Engineer: The target is a type II toxin-antitoxin system HicA family toxin from Cyanobacteriota: MPRKIRNYKAELIALGFVQRRGKGSHQNWKHPQLQLLITIAFTNGEDTPLYLEKLLKQAIQELETIAAEESEE

The starting nanobody, numbered sequentially along its chain, is: QVQLVETGGGLVQPGGSLKLSCAASGSDSIFNAMGWYRQAPGKQRELVATMNINGRIISEDSVKGRFTISRDNAKNTVYLQMNSLKPEDTAVYYCNAVGLLRRLEYYWGQGTQVTVSS

Computed backbone of the complex, before any changes:
């Protein structure tokens, strides 16, 4: 069962994403260490669509790579 | 091993207050996020409130203005001050911590029962 957008956003802040100012109904989320941008156009009570979960999975993989490289030094 | 230990649950009358505490042991690192989830009988576990290392908070709409999350990073401890409690707040409350050292890791406590009833 897909998680709610509220829970998705909770993971974004845990990872260090910051919500940037946007226009209209779109929320832009950016992580200072990453190039990708996550744009959310859903309300907190809606289900998280699969493409957002794939973006989050990509972001986690990138952050884990950065963390692992730092520990090797 | 990281262990999360919740305290502060109990039975309280509607309108009352409780303060939950959760201390993490087995890690010297400050967690990326610490927070609280709850699960009522027959329902899925749901977010109550979480706070990241920078102090950013996300909380469930139904608890805004009534529940306050705080952290003491020196003690690796997260708190939940629960005011104006209602019977619908009755649940097992679980502490959660999120860390990213080499891999993203999620940690959970065993839970503490909160019961709001006359």
């Amino acid at each position: 069962m897909p998680r709610k957008i509220r829970n998705y956003k909770a993971e974004l802040i845990a990872l260090g994403f910051v919500q940037r100012r946007g226009k209209g109904s779109h929320q832009n989320w950016k992580h200072p260490q990453l190039q990708l941008l996550i744009t959310i156009a859903f309300t907190n009570g809606e289900d998280t669509p699969l493409y957002l979960e794939k973006l989050l999975k990509q972001a986690i993989q990138e952050l884990e790579t950065i963390a692992a490289e730092e520990s090797e030094e | 091993q990281v262990q999360l230990v919740e305290t502060g649950g109990g039975l309280v009358q509607p309108g009352g207050s409780l303060k939950l505490s959760c201390a993490a042991s087995g890690s010297d690192s400050i967690f990326n996020a610490m927070g609280w989830y709850r699960q009522a009988p027959g329902k899925q576990r749901e977010l109550v409130a979480t706070m990241n290392i920078n102090g950013r908070i996300i909380s469930e709409d139904s608890v805004k203005g009534r529940f306050t999350i705080s952290r003491d990073n020196a003690k690796n401890t997260v708190y939940l001050q629960m005011n104006s409690l209602k019977p619908e707040d009755t649940a097992v409350y679980y502490c959660n911590a999120v860390g990213l050292l080499r891999r993203l890791e999620y940690y959970w406590g065993q839970g503490t029962q909160v019961t709001v009833s006359s």

Analyst: All structures and effects here come from computational prediction, not measurement.

Engineer: What happens with aspartate in place of the binder's Ser59, lysine in place of Arg102, asparagine in place of Arg103 and lysine in place of Leu104?

Analyst: Ser59 in CDR2 grazes target Arg6. In CDR3, Arg102 hydrogen-bonds to target Ser71, Arg103 brushes Glu64, and Leu104 rests against Leu15 and Ile60 while making a backbone hydrogen bond to Glu64. Predicted binding is much weaker, with no reliable pose. Burying lysine's charge may be costly, but no single change can be blamed.

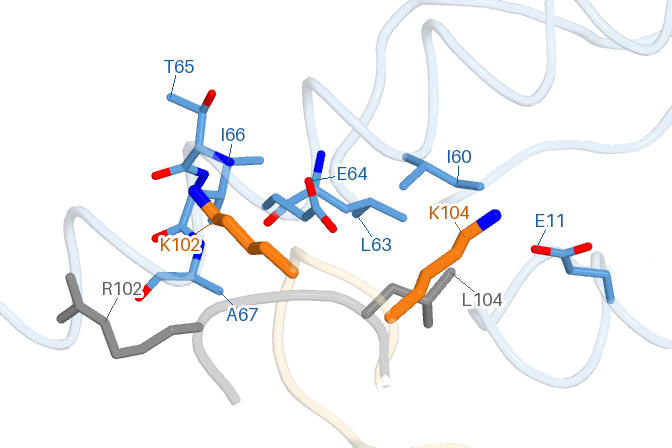
Lysines at 102 and 104 overlaid on the earlier pose near target Glu11, Ile60 and Glu64, with old side chains gray, new ones orange and target residues blue. Throughout, dashed lines are the polar contacts of just the one model drawn; the text goes by what most predictions agree on, which may be fewer bonds.

Engineer: And asparagine in place of Ile57?

Analyst: This CDR2 residue only skims target Ile13. Predicted binding is essentially unchanged. Asparagine skims it too, and binder Ile58 gains contact with target Ala10. The starting design remains the best design so far.

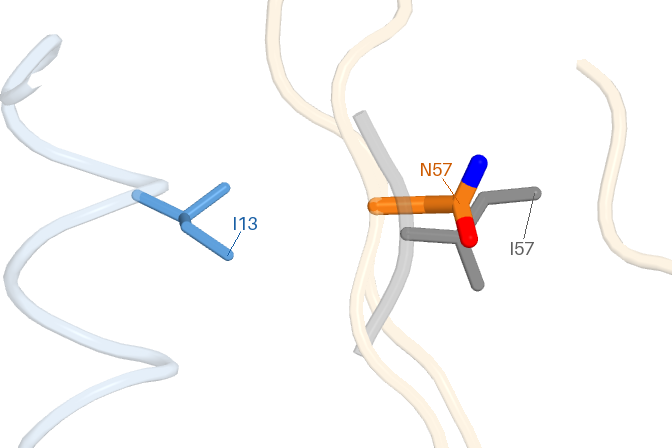
Asparagine at 57 beside target Ile13.

Engineer: What about phenylalanine in place of Leu104?

Analyst: Leucine occupies the greasy patch at target Leu15 and Ile60. The variant is predicted to bind far worse and has no dependable pose. Hydrophobicity alone is apparently not enough here.

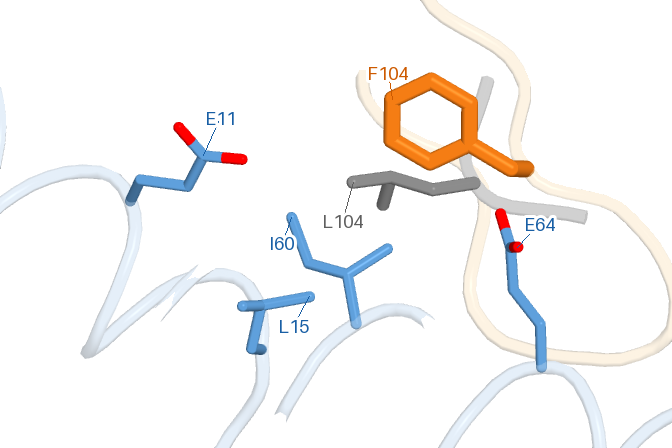
Phenylalanine at 104, overlaid on the earlier pose, with target Glu11, Leu15, Ile60 and Glu64.

Engineer: Histidine in place of Arg103?

Analyst: Arginine makes only glancing contact with target Glu64. The change is predicted to be very damaging, leaving the binder's placement uncertain. Its positive charge may matter near that glutamate, and histidine is mostly neutral.

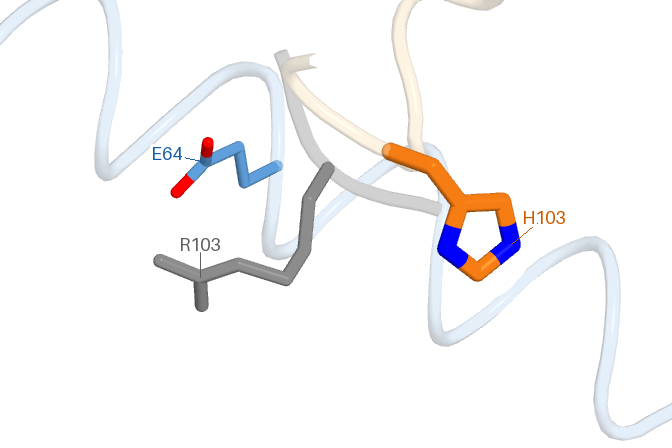
Histidine at 103, overlaid on the earlier pose, near target Glu64.

Engineer: And leucine in place of Arg103?

Analyst: That replaces the same light touch on target Glu64. Predicted binding is again much weaker, without a credible pose. Both replacements lose charge and reach, so arginine may supply attraction or support the loop's shape.

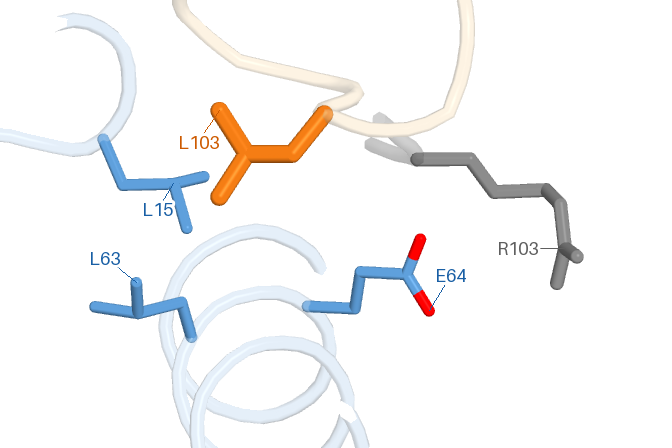
Leucine at 103, overlaid on the earlier pose, with target Leu15, Leu63 and Glu64.

Engineer: How does arginine in place of Tyr106 fare?

Analyst: This CDR3 tyrosine hydrogen-bonds to Glu11 on a target helix. The change is predicted to be very harmful, and no trustworthy pose emerges. Although the charges are complementary, the site may prefer a ring to a long, flexible chain.

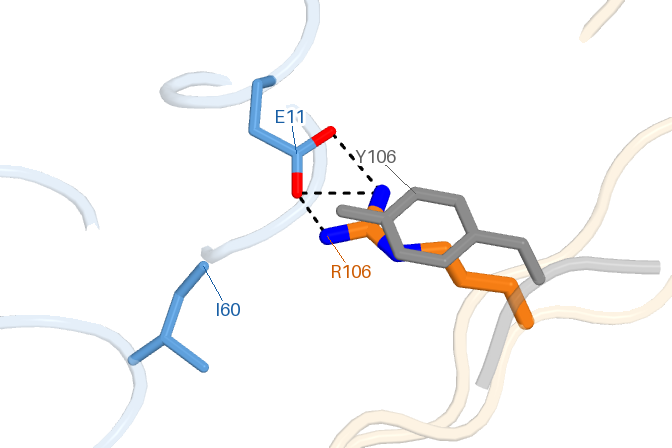
Arginine at 106 with target Glu11 and Ile60.

Engineer: Take leucine in place of Asn32, methionine in place of Asn52, phenylalanine in place of Leu101 and valine in place of Leu104.

Analyst: Asn32 in CDR1 grazes target Ala14, Asn52 in CDR2 touches Ile13 and hydrogen-bonds to its backbone, Leu101 brushes Ala67, and Leu104 covers Leu15 and Ile60. This variant is predicted to bind far more weakly, with no settled pose. Methionine cannot reproduce asparagine's bond and valine has less reach than leucine, but the effects are inseparable.

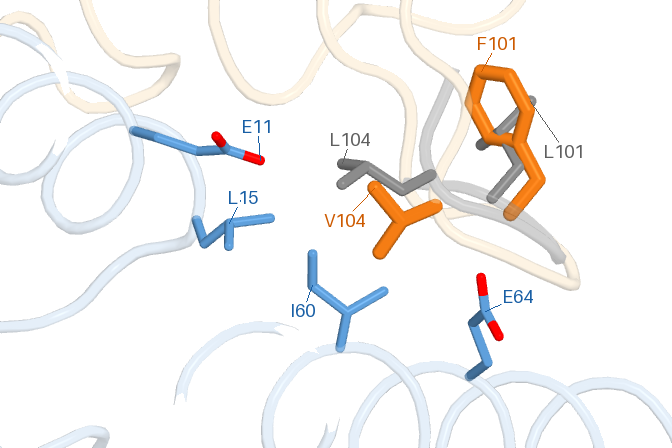
Valine at 104 and phenylalanine at 101, with target Glu11, Leu15, Ile60 and Glu64.

Engineer: What about just lysine in place of Leu101?

Analyst: This CDR3 leucine hardly reaches target Ala67. The change is predicted to be harmless, though it isn't kept. Lysine is equally peripheral, so its charge can probably stay in water.

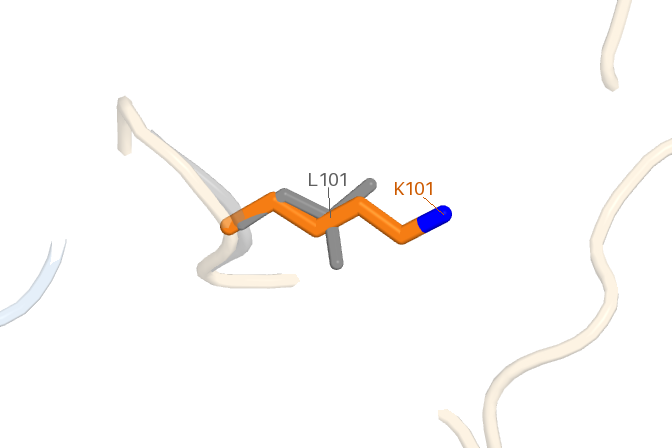
Lysine at 101, with no target residue close enough to draw.

Engineer: Glutamate in place of Ile58?

Analyst: This CDR2 isoleucine lies against target Lys9 and Ile13. The variant is predicted to bind worse. Glutamate keeps the Ile13 contact but loses Lys9, suggesting that nonpolar contact with lysine's stem matters more here than an opposite charge.

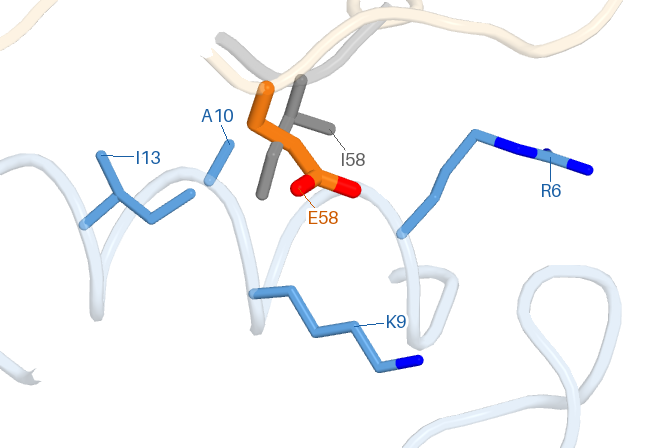
Glutamate at 58 with target Arg6, Lys9, Ala10 and Ile13.

Engineer: Consider tyrosine in place of Asn52, tyrosine in place of Val98, tryptophan in place of Leu101 and histidine in place of Leu104.

Analyst: The old residues meet target Ile13, Ala14, Ala67 (faintly), and Leu15, Ile60 and Glu64, respectively. Together the changes are predicted to be severely damaging, and no convincing pose results. So many rings may crowd the interface, though none is isolated.

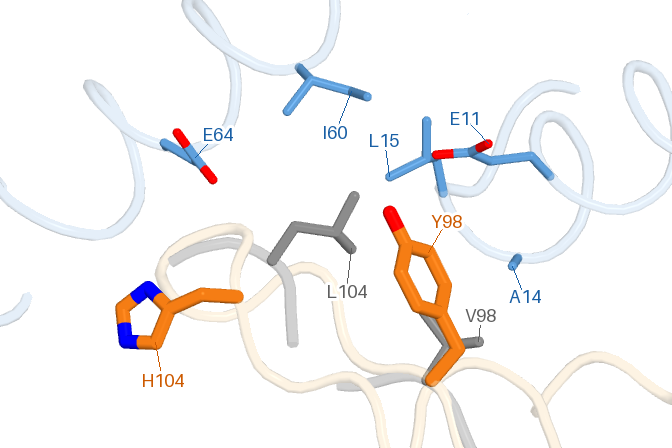
Histidine at 104 and tyrosine at 98, overlaid on the earlier pose, with target Glu11, Ala14, Leu15, Ile60 and Glu64.

Engineer: Leucine in place of Gly99?

Analyst: This CDR3 glycine has no lasting contact with the target. Predicted binding is stronger, making this the best design so far. Leucine has no lasting contact either, so contacts don't explain the gain. Replacing flexible glycine might steady the loop.

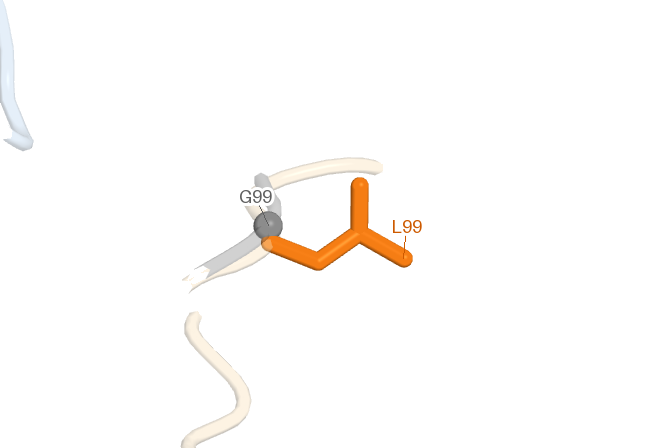
Leucine at 99, with no target residue close enough to draw.

Engineer: With Leu99 kept, what about histidine in place of Tyr106?

Analyst: Here tyrosine leans on target Glu11 and hydrogen-bonds to it. The change is predicted to be advantageous and is carried forward. Histidine preserves the bond, while binder Leu100 gains contact with target Leu63 and binder Arg103 settles against Glu64. The smaller ring may let CDR3 sit closer.

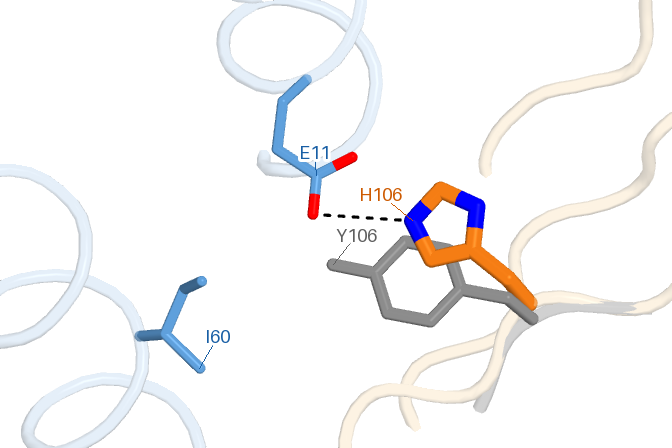
Histidine at 106 with target Glu11 and Ile60.

Engineer: Threonine in place of Ile57?

Analyst: Isoleucine still only skims target Ile13. The variant is predicted to bind much worse than the best design so far. Threonine skims it likewise, but binder Leu47 loses target Arg6, Leu100 loses Glu64, and Leu104's backbone bond to Glu64 disappears. The local contact doesn't explain these distant losses.

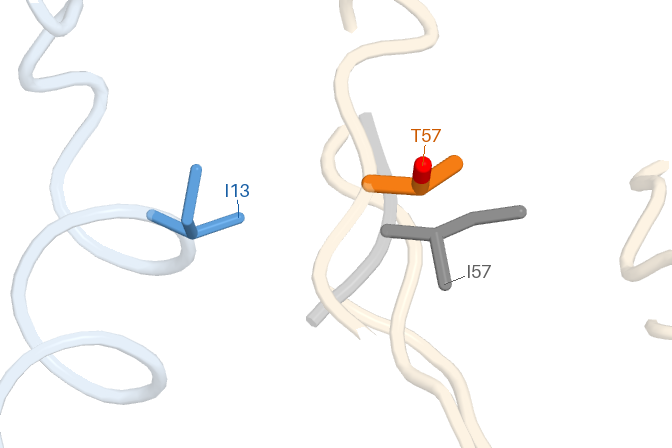
Threonine at 57 beside target Ile13.

Engineer: Tyrosine in place of Leu104?

Analyst: Leucine covers target Leu15 and Ile60, with its backbone bond to Glu64. The change is predicted to be tolerated, with no clear gain, and isn't kept. Tyrosine retains those contacts, touches target Ala14 and Glu11, and hydrogen-bonds to the latter. Binder Asp61 gains a salt bridge to target Arg6, but Arg103 slips off Glu64. The hydroxyl may explain why tyrosine fits where phenylalanine did not, although the surrounding sequence also differs.

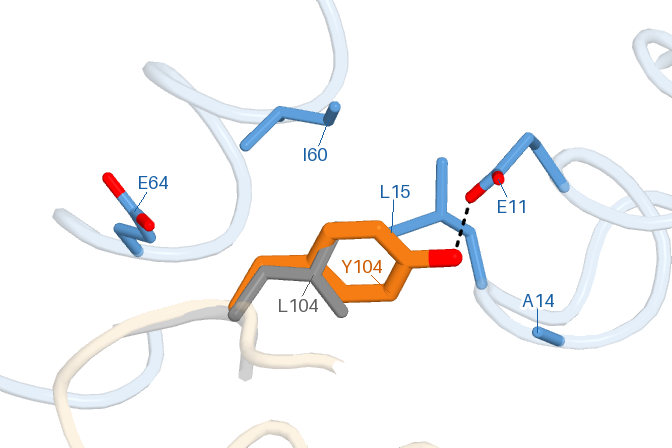
Tyrosine at 104 with target Glu11, Ala14, Leu15, Ile60 and Glu64.

Engineer: And aspartate in place of Ser59, alone?

Analyst: Serine now makes no persistent target contact. Predicted binding is far weaker. Aspartate only grazes target Arg6. Binder Leu100 gains target Leu15 and Leu104 gains Glu11, but Leu100 and Arg103 lose Glu64, and Leu104 loses its backbone bond there. The binder seems to shift away from that glutamate.

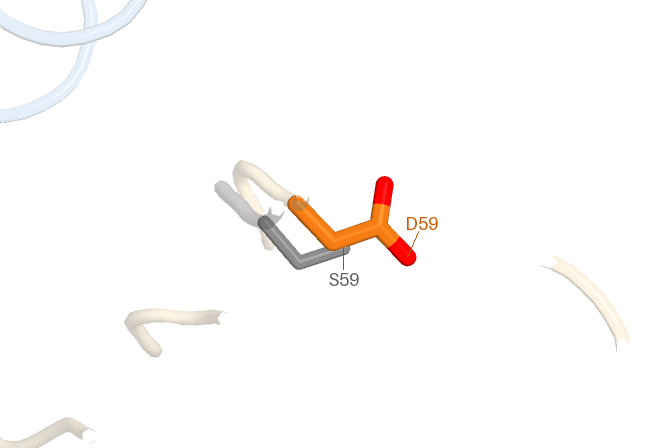
Aspartate at 59, with no target residue close enough to draw.

Engineer: What about threonine in place of Ile57, alanine in place of Val98, valine in place of Leu101 and tyrosine in place of Leu104?

Analyst: Ile57 and Leu101 brush target Ile13 and Ala67, Val98 presses on Ala14, and Leu104 holds Leu15, Ile60 and Glu64. The combination is predicted to bind more tightly and becomes the best design so far. Thr57, Ala98 and Val101 touch the target only lightly. Tyr104 keeps leucine's contacts and adds packing and a hydrogen bond with target Glu11. Binder Asn32 now bonds to target Ala14's backbone, Asp61 pairs with Arg6, and His106 leans on Glu11. Alanine may make room for tyrosine, but no change earns individual credit. Thr57 alone was predicted to be harmful and Tyr104 neutral, so context matters.

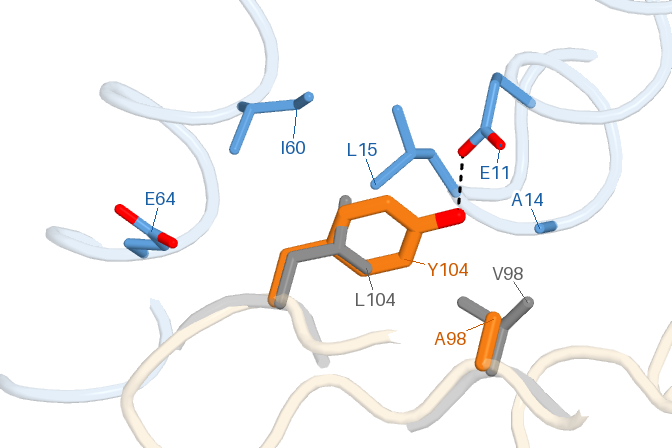
Tyrosine at 104 and alanine at 98, with target Glu11, Ala14, Leu15, Ile60 and Glu64.

Engineer: From there, histidine in place of Tyr104?

Analyst: Tyrosine spans target Glu11, Leu15 and Ile60, with hydrogen bonds to Glu11 and, through the backbone, Glu64. The variant is predicted to bind much more weakly. Histidine keeps these contacts, yet binder Asn32's bond to target Ala14 and Asp61's bridge to Arg6 vanish. A smaller, more polar ring may seat the binder less well.

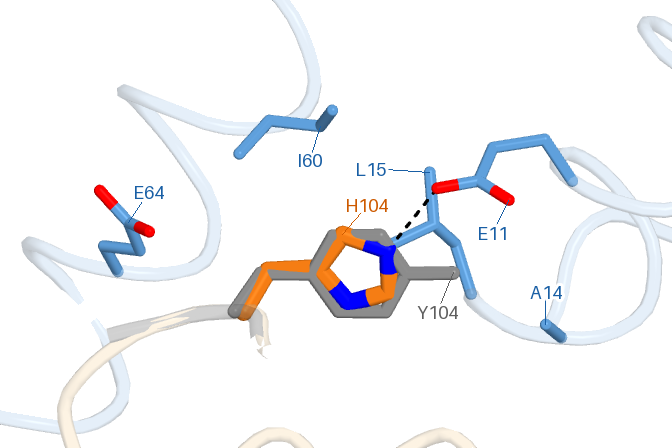
Histidine at 104 with target Glu11, Ala14, Leu15, Ile60 and Glu64.

Engineer: And aspartate in place of Tyr104?

Analyst: That removes the same ring from target Glu11, Leu15 and Ile60. It is predicted to be highly damaging, with no reliable pose. Aspartate probably covers the greasy patch poorly and repels target Glu11 and Glu64.

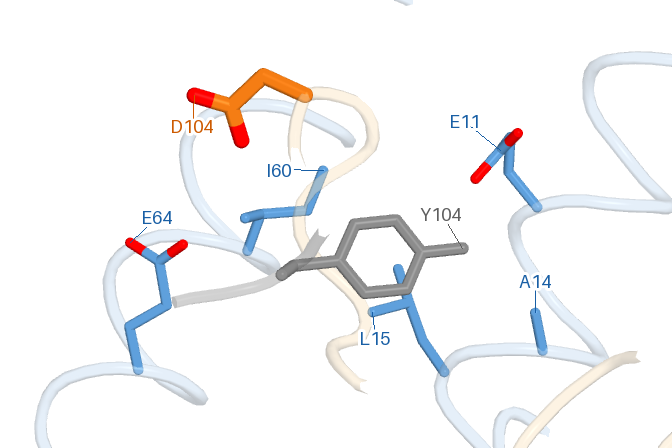
Aspartate at 104, overlaid on the earlier pose, with target Glu11, Ala14, Leu15, Ile60 and Glu64.

Engineer: Which design is best overall?

Analyst: The one carrying Thr57, Ala98, Leu99, Val101, Tyr104 and His106. It is predicted to bind far better than the start, with a confidently modelled interface: QVQLVETGGGLVQPGGSLKLSCAASGSDSIFNAMGWYRQAPGKQRELVATMNINGRTISEDSVKGRFTISRDNAKNTVYLQMNSLKPEDTAVYYCNAALLVRRYEHYWGQGTQVTVSS

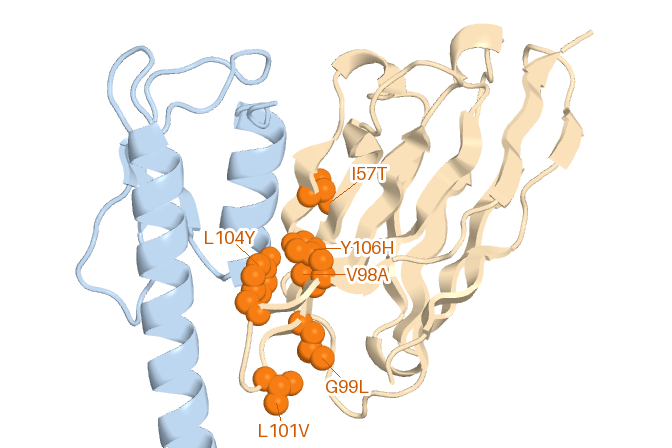
The final complex, target pale blue and binder pale orange, with side chains that differ from the start as orange spheres.

Engineer: What does this target want from a binder?

Analyst: The predictions favor a CDR3 that covers the helical patch at target Leu15 and Ile60 while engaging Glu11 and Glu64. That means tyrosine or leucine at binder position 104, a hydrogen-bonding ring at 106, preferably histidine, arginine at 103, and Leu100 against target Leu63 and Glu64. Leucine is favored over glycine at 99, while 101 tolerates some variety.

Elsewhere, the favored design has Asn32 and Asn52 bonding to the target backbone at Ala14 and Ile13, nonpolar Ile58 against Lys9 and Ile13, and framework Asp61 paired with Arg6. The predictions discourage acidic residues at 58, 59 and 104, phenylalanine or histidine at 104, histidine or leucine at 103, and arginine at 106. Threonine at 57 is favored only alongside its accompanying CDR3 changes.